User: The target is a cytochrome c7-like domain-containing protein from Holophagaceae.

Target sequence: MRLLLAGCFAIALSAAPPPSATDCVACHDTINLEQFRTRTHGKLSCVTCHTAITTLPHADKLPPPQCVRCHDHEGQDYASSMHGVARKQGKDHAPTCMTCHGHAHEVVPKNHPDSKVARKNMDATCGKCHDQAFLKKLSTRLPKRASRMDLKKMPGN

Starting binder: MSTKEKLKDFIMLADVLKIYDNMYLKAVESGEPLDEDFDPEDYQENLKELIQLAAELMEDYNQ

The predicted pose of the binder on its target:
């Protein structure tokens, strides 16, 4: 009587690869993927921020991405700032991360001329809530950017 | 300036000084050079103004 032991399988338990950006924009065709790739987060996969997406198709309603998963220090600084305190108190119009930095798909390094927090853009960004007298005081107090700094010298934010 | 206006100005300076502190702490923690946007004279001017506003607010409280 021959006992044939079936050879042991090499079951490589691998997770399915996460959805690619091409898979995402196949349905989300208003996302400008080419533009996104030029931005600060452009080398990240979509599911790095959209962590609730594990399969396609996905649920219609998803939790918003949380910046503090990677930006914990900035989240702690914000929480202790006057804006963060106002938000925790439930004040109307308290700014969020995106209120100052813009949409996460569009964020650029802080020294980039298109950054909403670049010195030249601070009047437009802060002026949504603050008057010109406030903005004049703020501009004299903030750290001054070198006028000759260009994108070649900026580290990746 | 009114007491309310002095307090708003104090809060702005305090939040601005946190930006300077974070630039300094980042350099210490990383071992990298201090951010070139950190000007120690500007930092000291802001701190001096904060202390002056605190003294004025104490004077207002005592009246």
């Amino acid at each position: 009587m021959r006992l044939l032991l079936a050879g042991c399988f090499a079951i490589a338990l691998s997770a399915a690869p996460p959805p690619s950006a091409t898979d995402c924009v196949a349905c989300h065709d208003t996302i400008n993927l080419e533009q996104f790739r030029t931005r600060t987060h452009g080398k990240l996969s979509c599911v790095t921020c959209h962590t609730a997406i594990t399969t396609l198709p996905h649920a219609d309603k998803l939790p918003p991405p949380q910046c503090v998963r990677c930006h914990d220090h900035e989240g702690q600084d914000y929480a202790s700032s006057m804006h963060g305190v106002a938000r925790k108190q439930g004040k109307d119009h308290a700014p969020t991360c995106m209120t100052c930095h813009g949409h996460a798909h569009e964020v650029v390094p802080k020294n980039h001329p298109d950054s909403k927090v670049a010195r030249k853009n601070m009047d437009a960004t802060c002026g949504k809530c603050h008057d010109q007298a406030f903005l004049k005081k703020l501009s004299t107090r903030l750290p001054k950017r070198a006028s000759r700094m260009d994108l070649k010298k900026m580290p990746g934010n | 300036m009114s007491t309310k206006e002095k307090l708003k100005d104090f809060i702005m300076l305090a939040d601005v000084l946190k930006i300077y502190d974070n630039m300094y702490l980042k350099a210490v923690e990383s071992g990298e050079p201090l951010d070139e946007d950190f000007d120690p004279e500007d930092y000291q001017e802001n701190l001096k103004e904060l202390i002056q506003l605190a003294a004025e607010l104490m004077e207002d409280y005592n009246q």

All structures and binding outcomes here are computed predictions, not assay measurements.

What happens with M12I and E49M in the binder?

Reply: Predicted binding is sharply reduced. Binder M12 originally nestles against target F134, K137, L138 and R141, while binder E49 forms a salt bridge with that arginine. The candidate cannot be placed reliably on the target, and either change could be responsible. The starting design remains the running best.

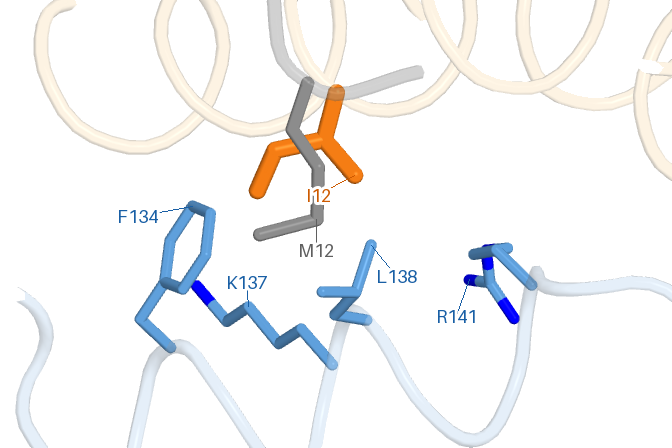
M12I beside target F134, K137, L138 and R141, with the old side chain gray, the new one orange and target residues blue. The close-ups each come from a single predicted structure, whose polar contacts are dashed; the text follows the consensus of the predictions, so the two can differ.

User: What about M1D with K26E?

Reply: The predicted effect is negative. Binder M1 only grazes target K137, and D1, K26 and E26 make no lasting contact. The binder shifts position, perhaps because of the added negative charge, but the contacts offer little explanation.

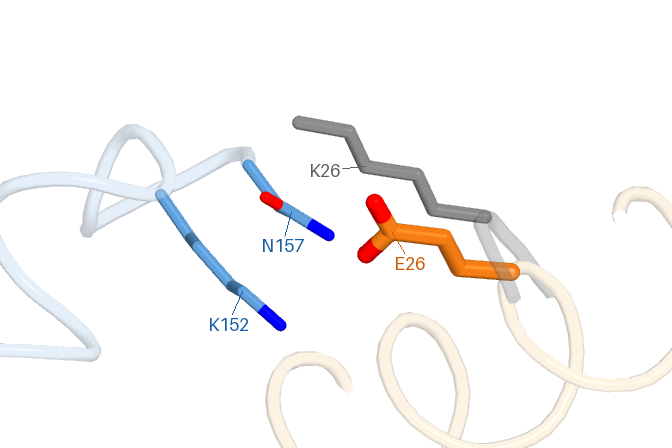
K26E with target K152 and N157.

User: And K8E with N22R?

Reply: Predicted binding is greatly improved, making this the running best. Binder N22 hydrogen-bonds to target D77, whereas the longer, positive R22 forms a salt bridge there and rests against target H73. Binder D37 also gains a salt bridge to target K110. Position 8 has no stable contact either way, so R22 is the likelier contributor, though its effect is not isolated.

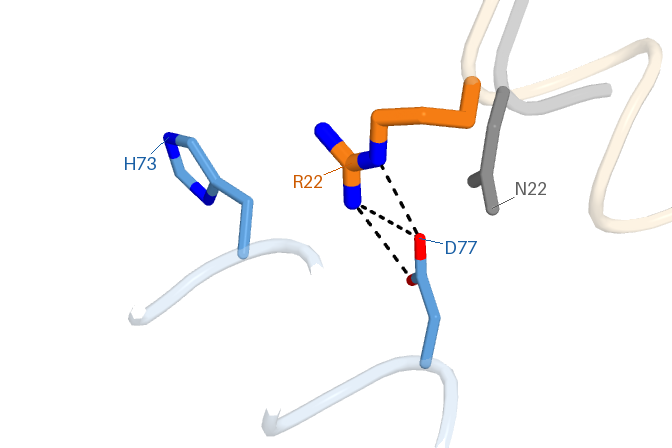
N22R with target H73 and D77.

User: Building on that, what do Y20V, D42E and E49D do?

Reply: They reduce predicted binding. Binder Y20 hydrogen-bonds to the target's R141 backbone and lies against its L142 and P143; the small valine reaches only P143. Binder E42 keeps the salt bridge to target K144 but loses the one to R148, while D49 still pairs with target R141. Binder I19, M23 and D37 also leave target P143, suggesting a looser fit around the proline.

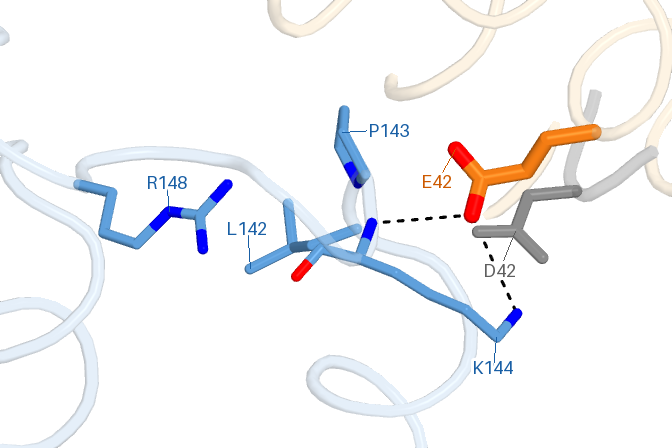
D42E with target L142, P143, K144 and R148.

User: How does K18R with D37Y fare?

Reply: Its predicted effect is negative. Binder R18 keeps hydrogen bonds to target D77 and S80. In the binder's loop, however, Y37 gives up aspartate's salt bridge to target K110 and its hydrogen bonds to the target's K144 and R145 backbone. The binder moves, possibly because a bulky neutral ring suits this basic patch poorly.

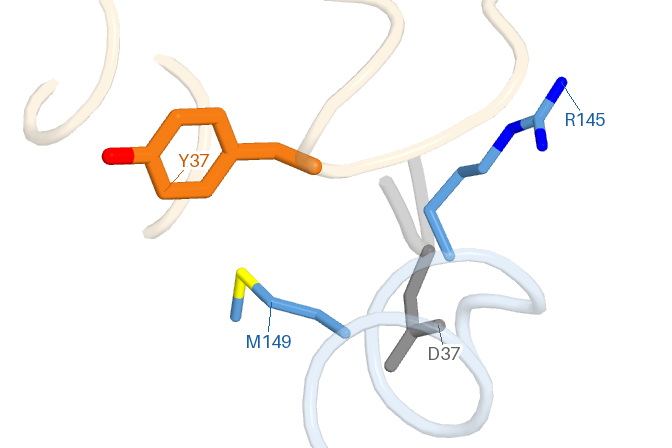
D37Y near target R145 and M149, with the old binder overlaid on the new pose.

User: What if the changes are V16I and R22N?

Reply: Predicted binding is greatly reduced. Binder I16 touches target R141 and L142 just as valine does, but N22 loses target H73 and only brushes D77. This supports the value of arginine's reach and charge, although the extra bulk at 16 may also hurt.

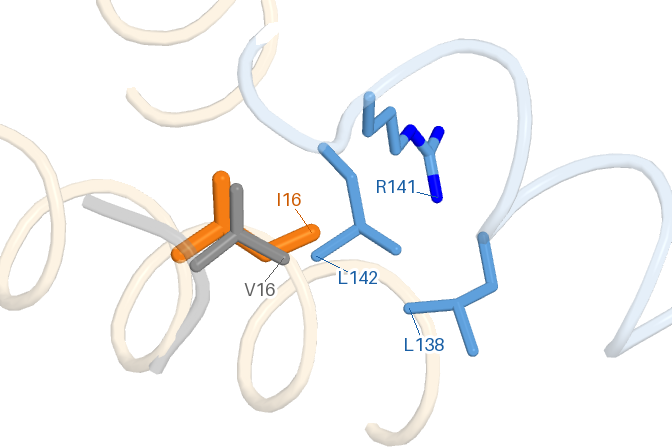
V16I with target L138, R141 and L142.

User: How about L13M, D35A and E41D?

Reply: The predicted effect is strongly negative. Binder M13 preserves leucine's contact with target R141. Alanine at 35 removes the salt bridge to target K110, and the shorter acid at 41 no longer reaches target R148. Binder D37 also loses target K110, so weakened charge pairing is a plausible cause.

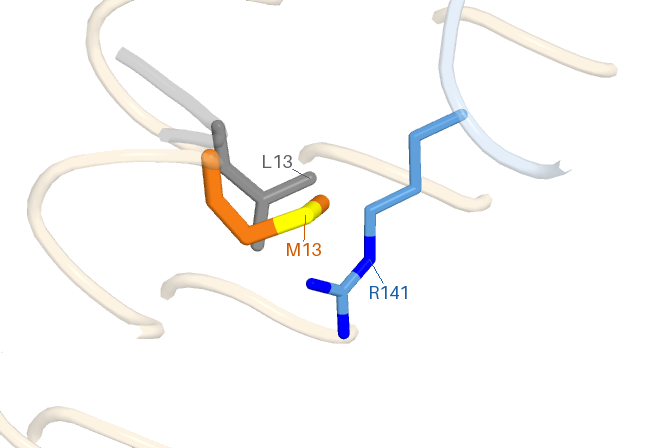
L13M beside target R141.

User: What comes of I11L, Y20W and L50H?

Reply: Predicted binding is improved, and this candidate becomes the running best. Binder L11 meets target M82, as isoleucine does, and binder D15 now touches it too. W20 retains tyrosine's hydrogen bond to the target's R141 backbone and its contact with L142 and P143, which the broader ring may cover better. Neither residue at 50 engages the target consistently. No single change can take the credit.

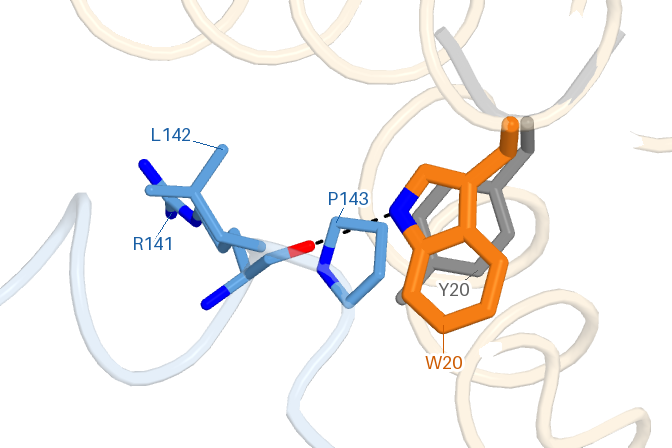
Y20W with target R141, L142 and P143.

User: From there, what about V16A and D42N?

Reply: This pair reduces predicted binding. Binder A16 still touches target R141, with less nonpolar surface to offer than valine. Neutral N42 trades the salt bridge with target R148 for a hydrogen bond to the target's T140 backbone, which may be a poor exchange.

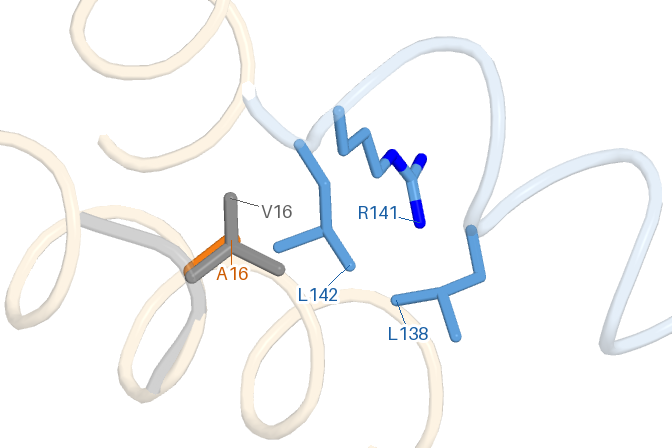
V16A with target L138, R141 and L142.

User: And D15N, D39E and D42E together?

Reply: Predicted binding is much reduced. Binder D15 sits against target S81 and M82 and hydrogen-bonds to the latter's backbone, whereas N15 merely skims S81. Binder E39 and E42 both lose their salt bridges to target R148 despite keeping their charge, which suggests that length matters too.

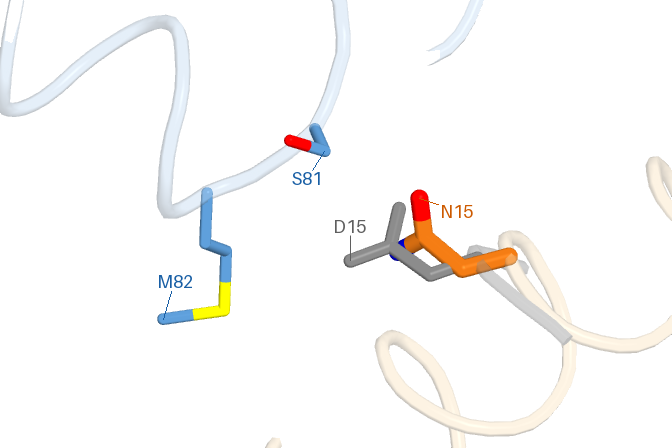
D15N with target S81 and M82.

User: What do L13Q, K18R and N46Y give?

Reply: A strongly negative predicted effect. The binder's polar Q13 loses most of leucine's contact with target R141. R18 still hydrogen-bonds to target S80 but lacks lysine's bonds to the target's D77 and S80 backbone. At binder position 46, tyrosine moves the backbone hydrogen bond from target R141 to T140. These larger side chains may fit the backbone sites less precisely.

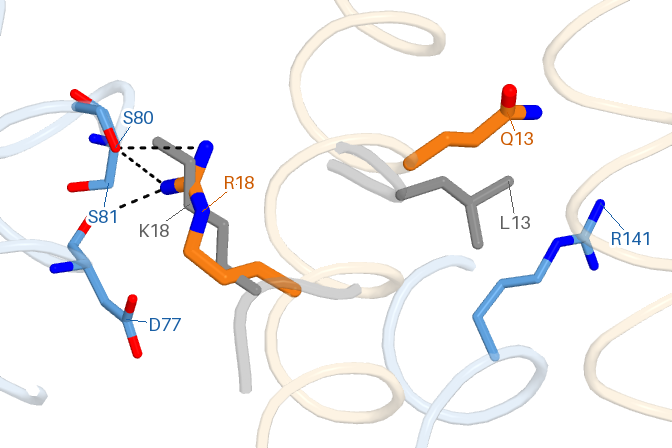
K18R and L13Q with target D77, S80, S81 and R141.

User: What happens with L11I and W20Y?

Reply: Predicted binding is reduced. Binder I11 still meets target M82, but Y20 here keeps only target P143, losing L142 and the bond to the R141 backbone. Because binder H50 stays, the comparison suggests that L11, W20 or both contribute to the earlier gain.

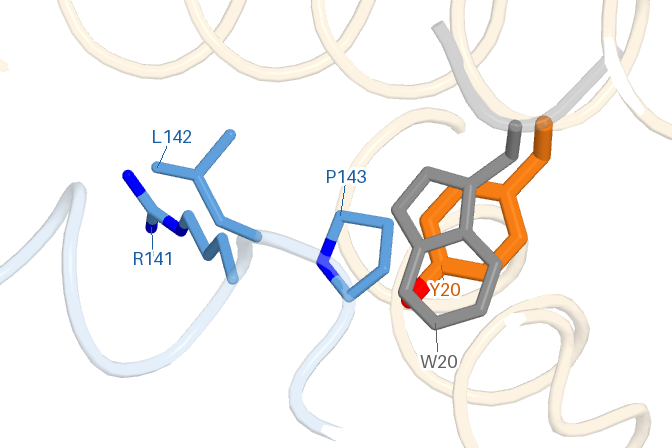
W20Y with target R141, L142 and P143.

User: How does M12K with D42P do?

Reply: The predicted effect is severely negative. No dependable bound arrangement emerges. Lysine would put a charge where binder M12 lies among target F134, L138 and the already positive K137 and R141. Proline removes the acid that pairs with target R148 and may distort the binder's second helix. Either could explain the result.

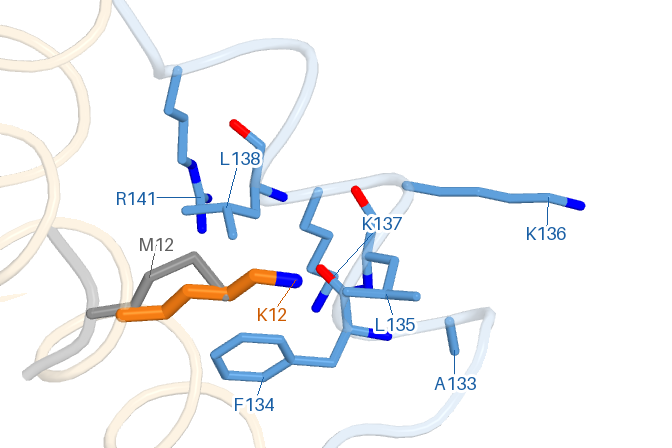
M12K overlaid on the earlier design's pose, near target F134, K137, L138 and R141.

User: And D15E with H50L?

Reply: Predicted binding is heavily reduced. Binder E15 keeps target S81 and the hydrogen bond to the M82 backbone, but no longer nestles against M82. Position 50 still has no regular partner. Elsewhere, binder K18 loses the target's S80 backbone, R22 loses target H73, and K26 loses a salt bridge to target E74. The longer acid may nudge the first helix out of place, though H50L could also matter.

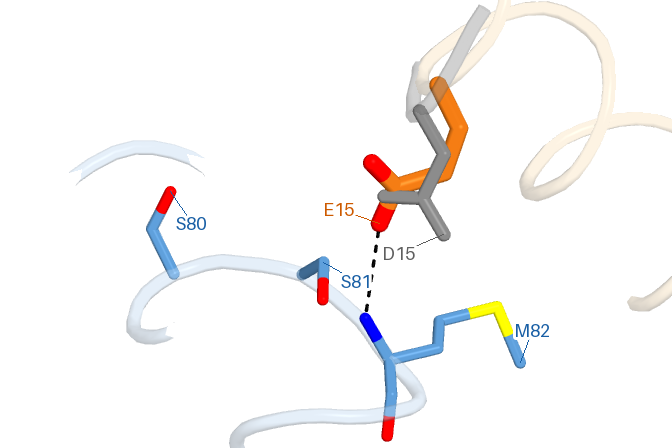
D15E with target S80, S81 and M82.

User: What about M12V, R22L and N46Q?

Reply: Together they have a large negative predicted effect. The binder's short V12 reaches only target F134, losing K137, L138 and R141. L22 touches target H73 and E74 but cannot form arginine's salt bridge to D77. Binder Q46 keeps asparagine's contacts with target R141, so the other changes seem likelier causes.

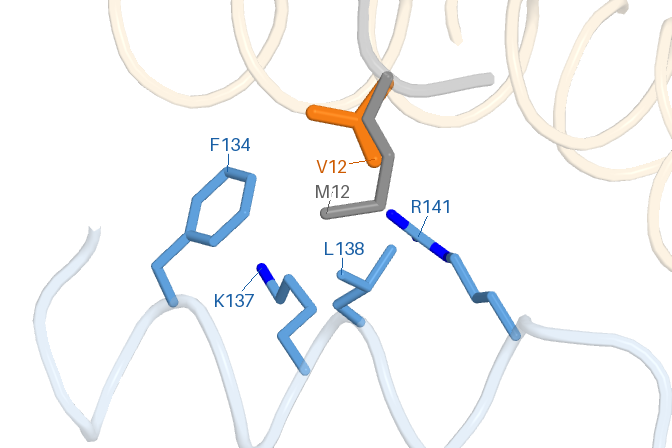
M12V with target F134, K137, L138 and R141.

User: What is the result of K18L and D42P?

Reply: Predicted binding is greatly reduced. Binder L18 cannot supply lysine's hydrogen bonds to target D77 and S80, and P42 loses the salt bridge to target R148. The binder shifts, also losing its K26 and D35 salt bridges to target E74 and K110. The replaced residues may both help hold it in position.

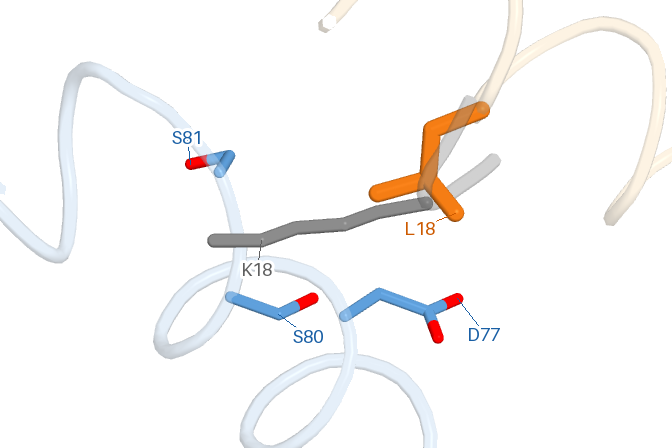
K18L with target D77, S80 and S81.

User: Which design is best overall, and what does this target want?

Reply: The best carries K8E, I11L, Y20W, N22R and L50H. Its predicted binding is greatly improved over the start, with a confidently modelled interface.

Final binder: MSTKEKLEDFLMLADVLKIWDRMYLKAVESGEPLDEDFDPEDYQENLKEHIQLAAELMEDYNQ

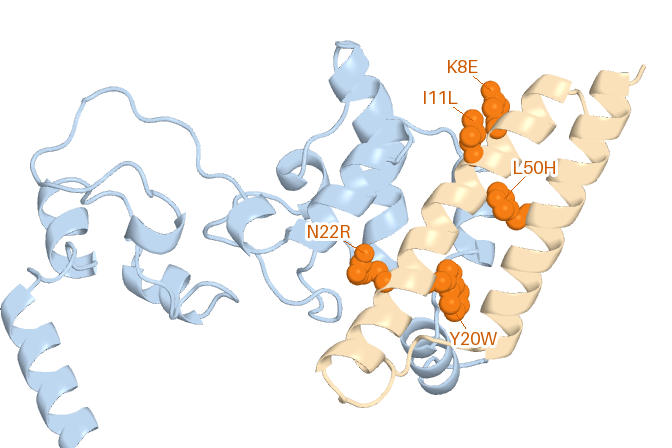
The final complex, with the target pale blue, the binder pale orange and side chains that differ from the start as orange spheres.

Since the changes come in groups, preferences at individual positions are inferences. The predictions favor nonpolar contacts along the binder's first helix: a long, flexible M12 against target F134 and L138, L11 against target M82, and L13 and V16 along target R141. Binder I19, M23 and the aromatic W20 gather around target P143.

They also favor well-placed polar groups. On the binder, the short D15 and the amine of K18 bond to the target's backbone, while positive R22 and K26 meet target D77 and E74. Binder N46 bonds to the backbone of target R141. Binder acids match the target's basic residues: D9 and E49 at R141, D35 and D37 at K110, and D39 and D42 at R148.

The predictions disfavor candidates that put a branched or charged residue at 12, shrink 16 or 20, neutralize the interface charges or place proline at 42. Even swaps between aspartate and glutamate, or from lysine to arginine, appear only in candidates with reduced predicted binding, so this target seems to need a matching length as well as a matching charge.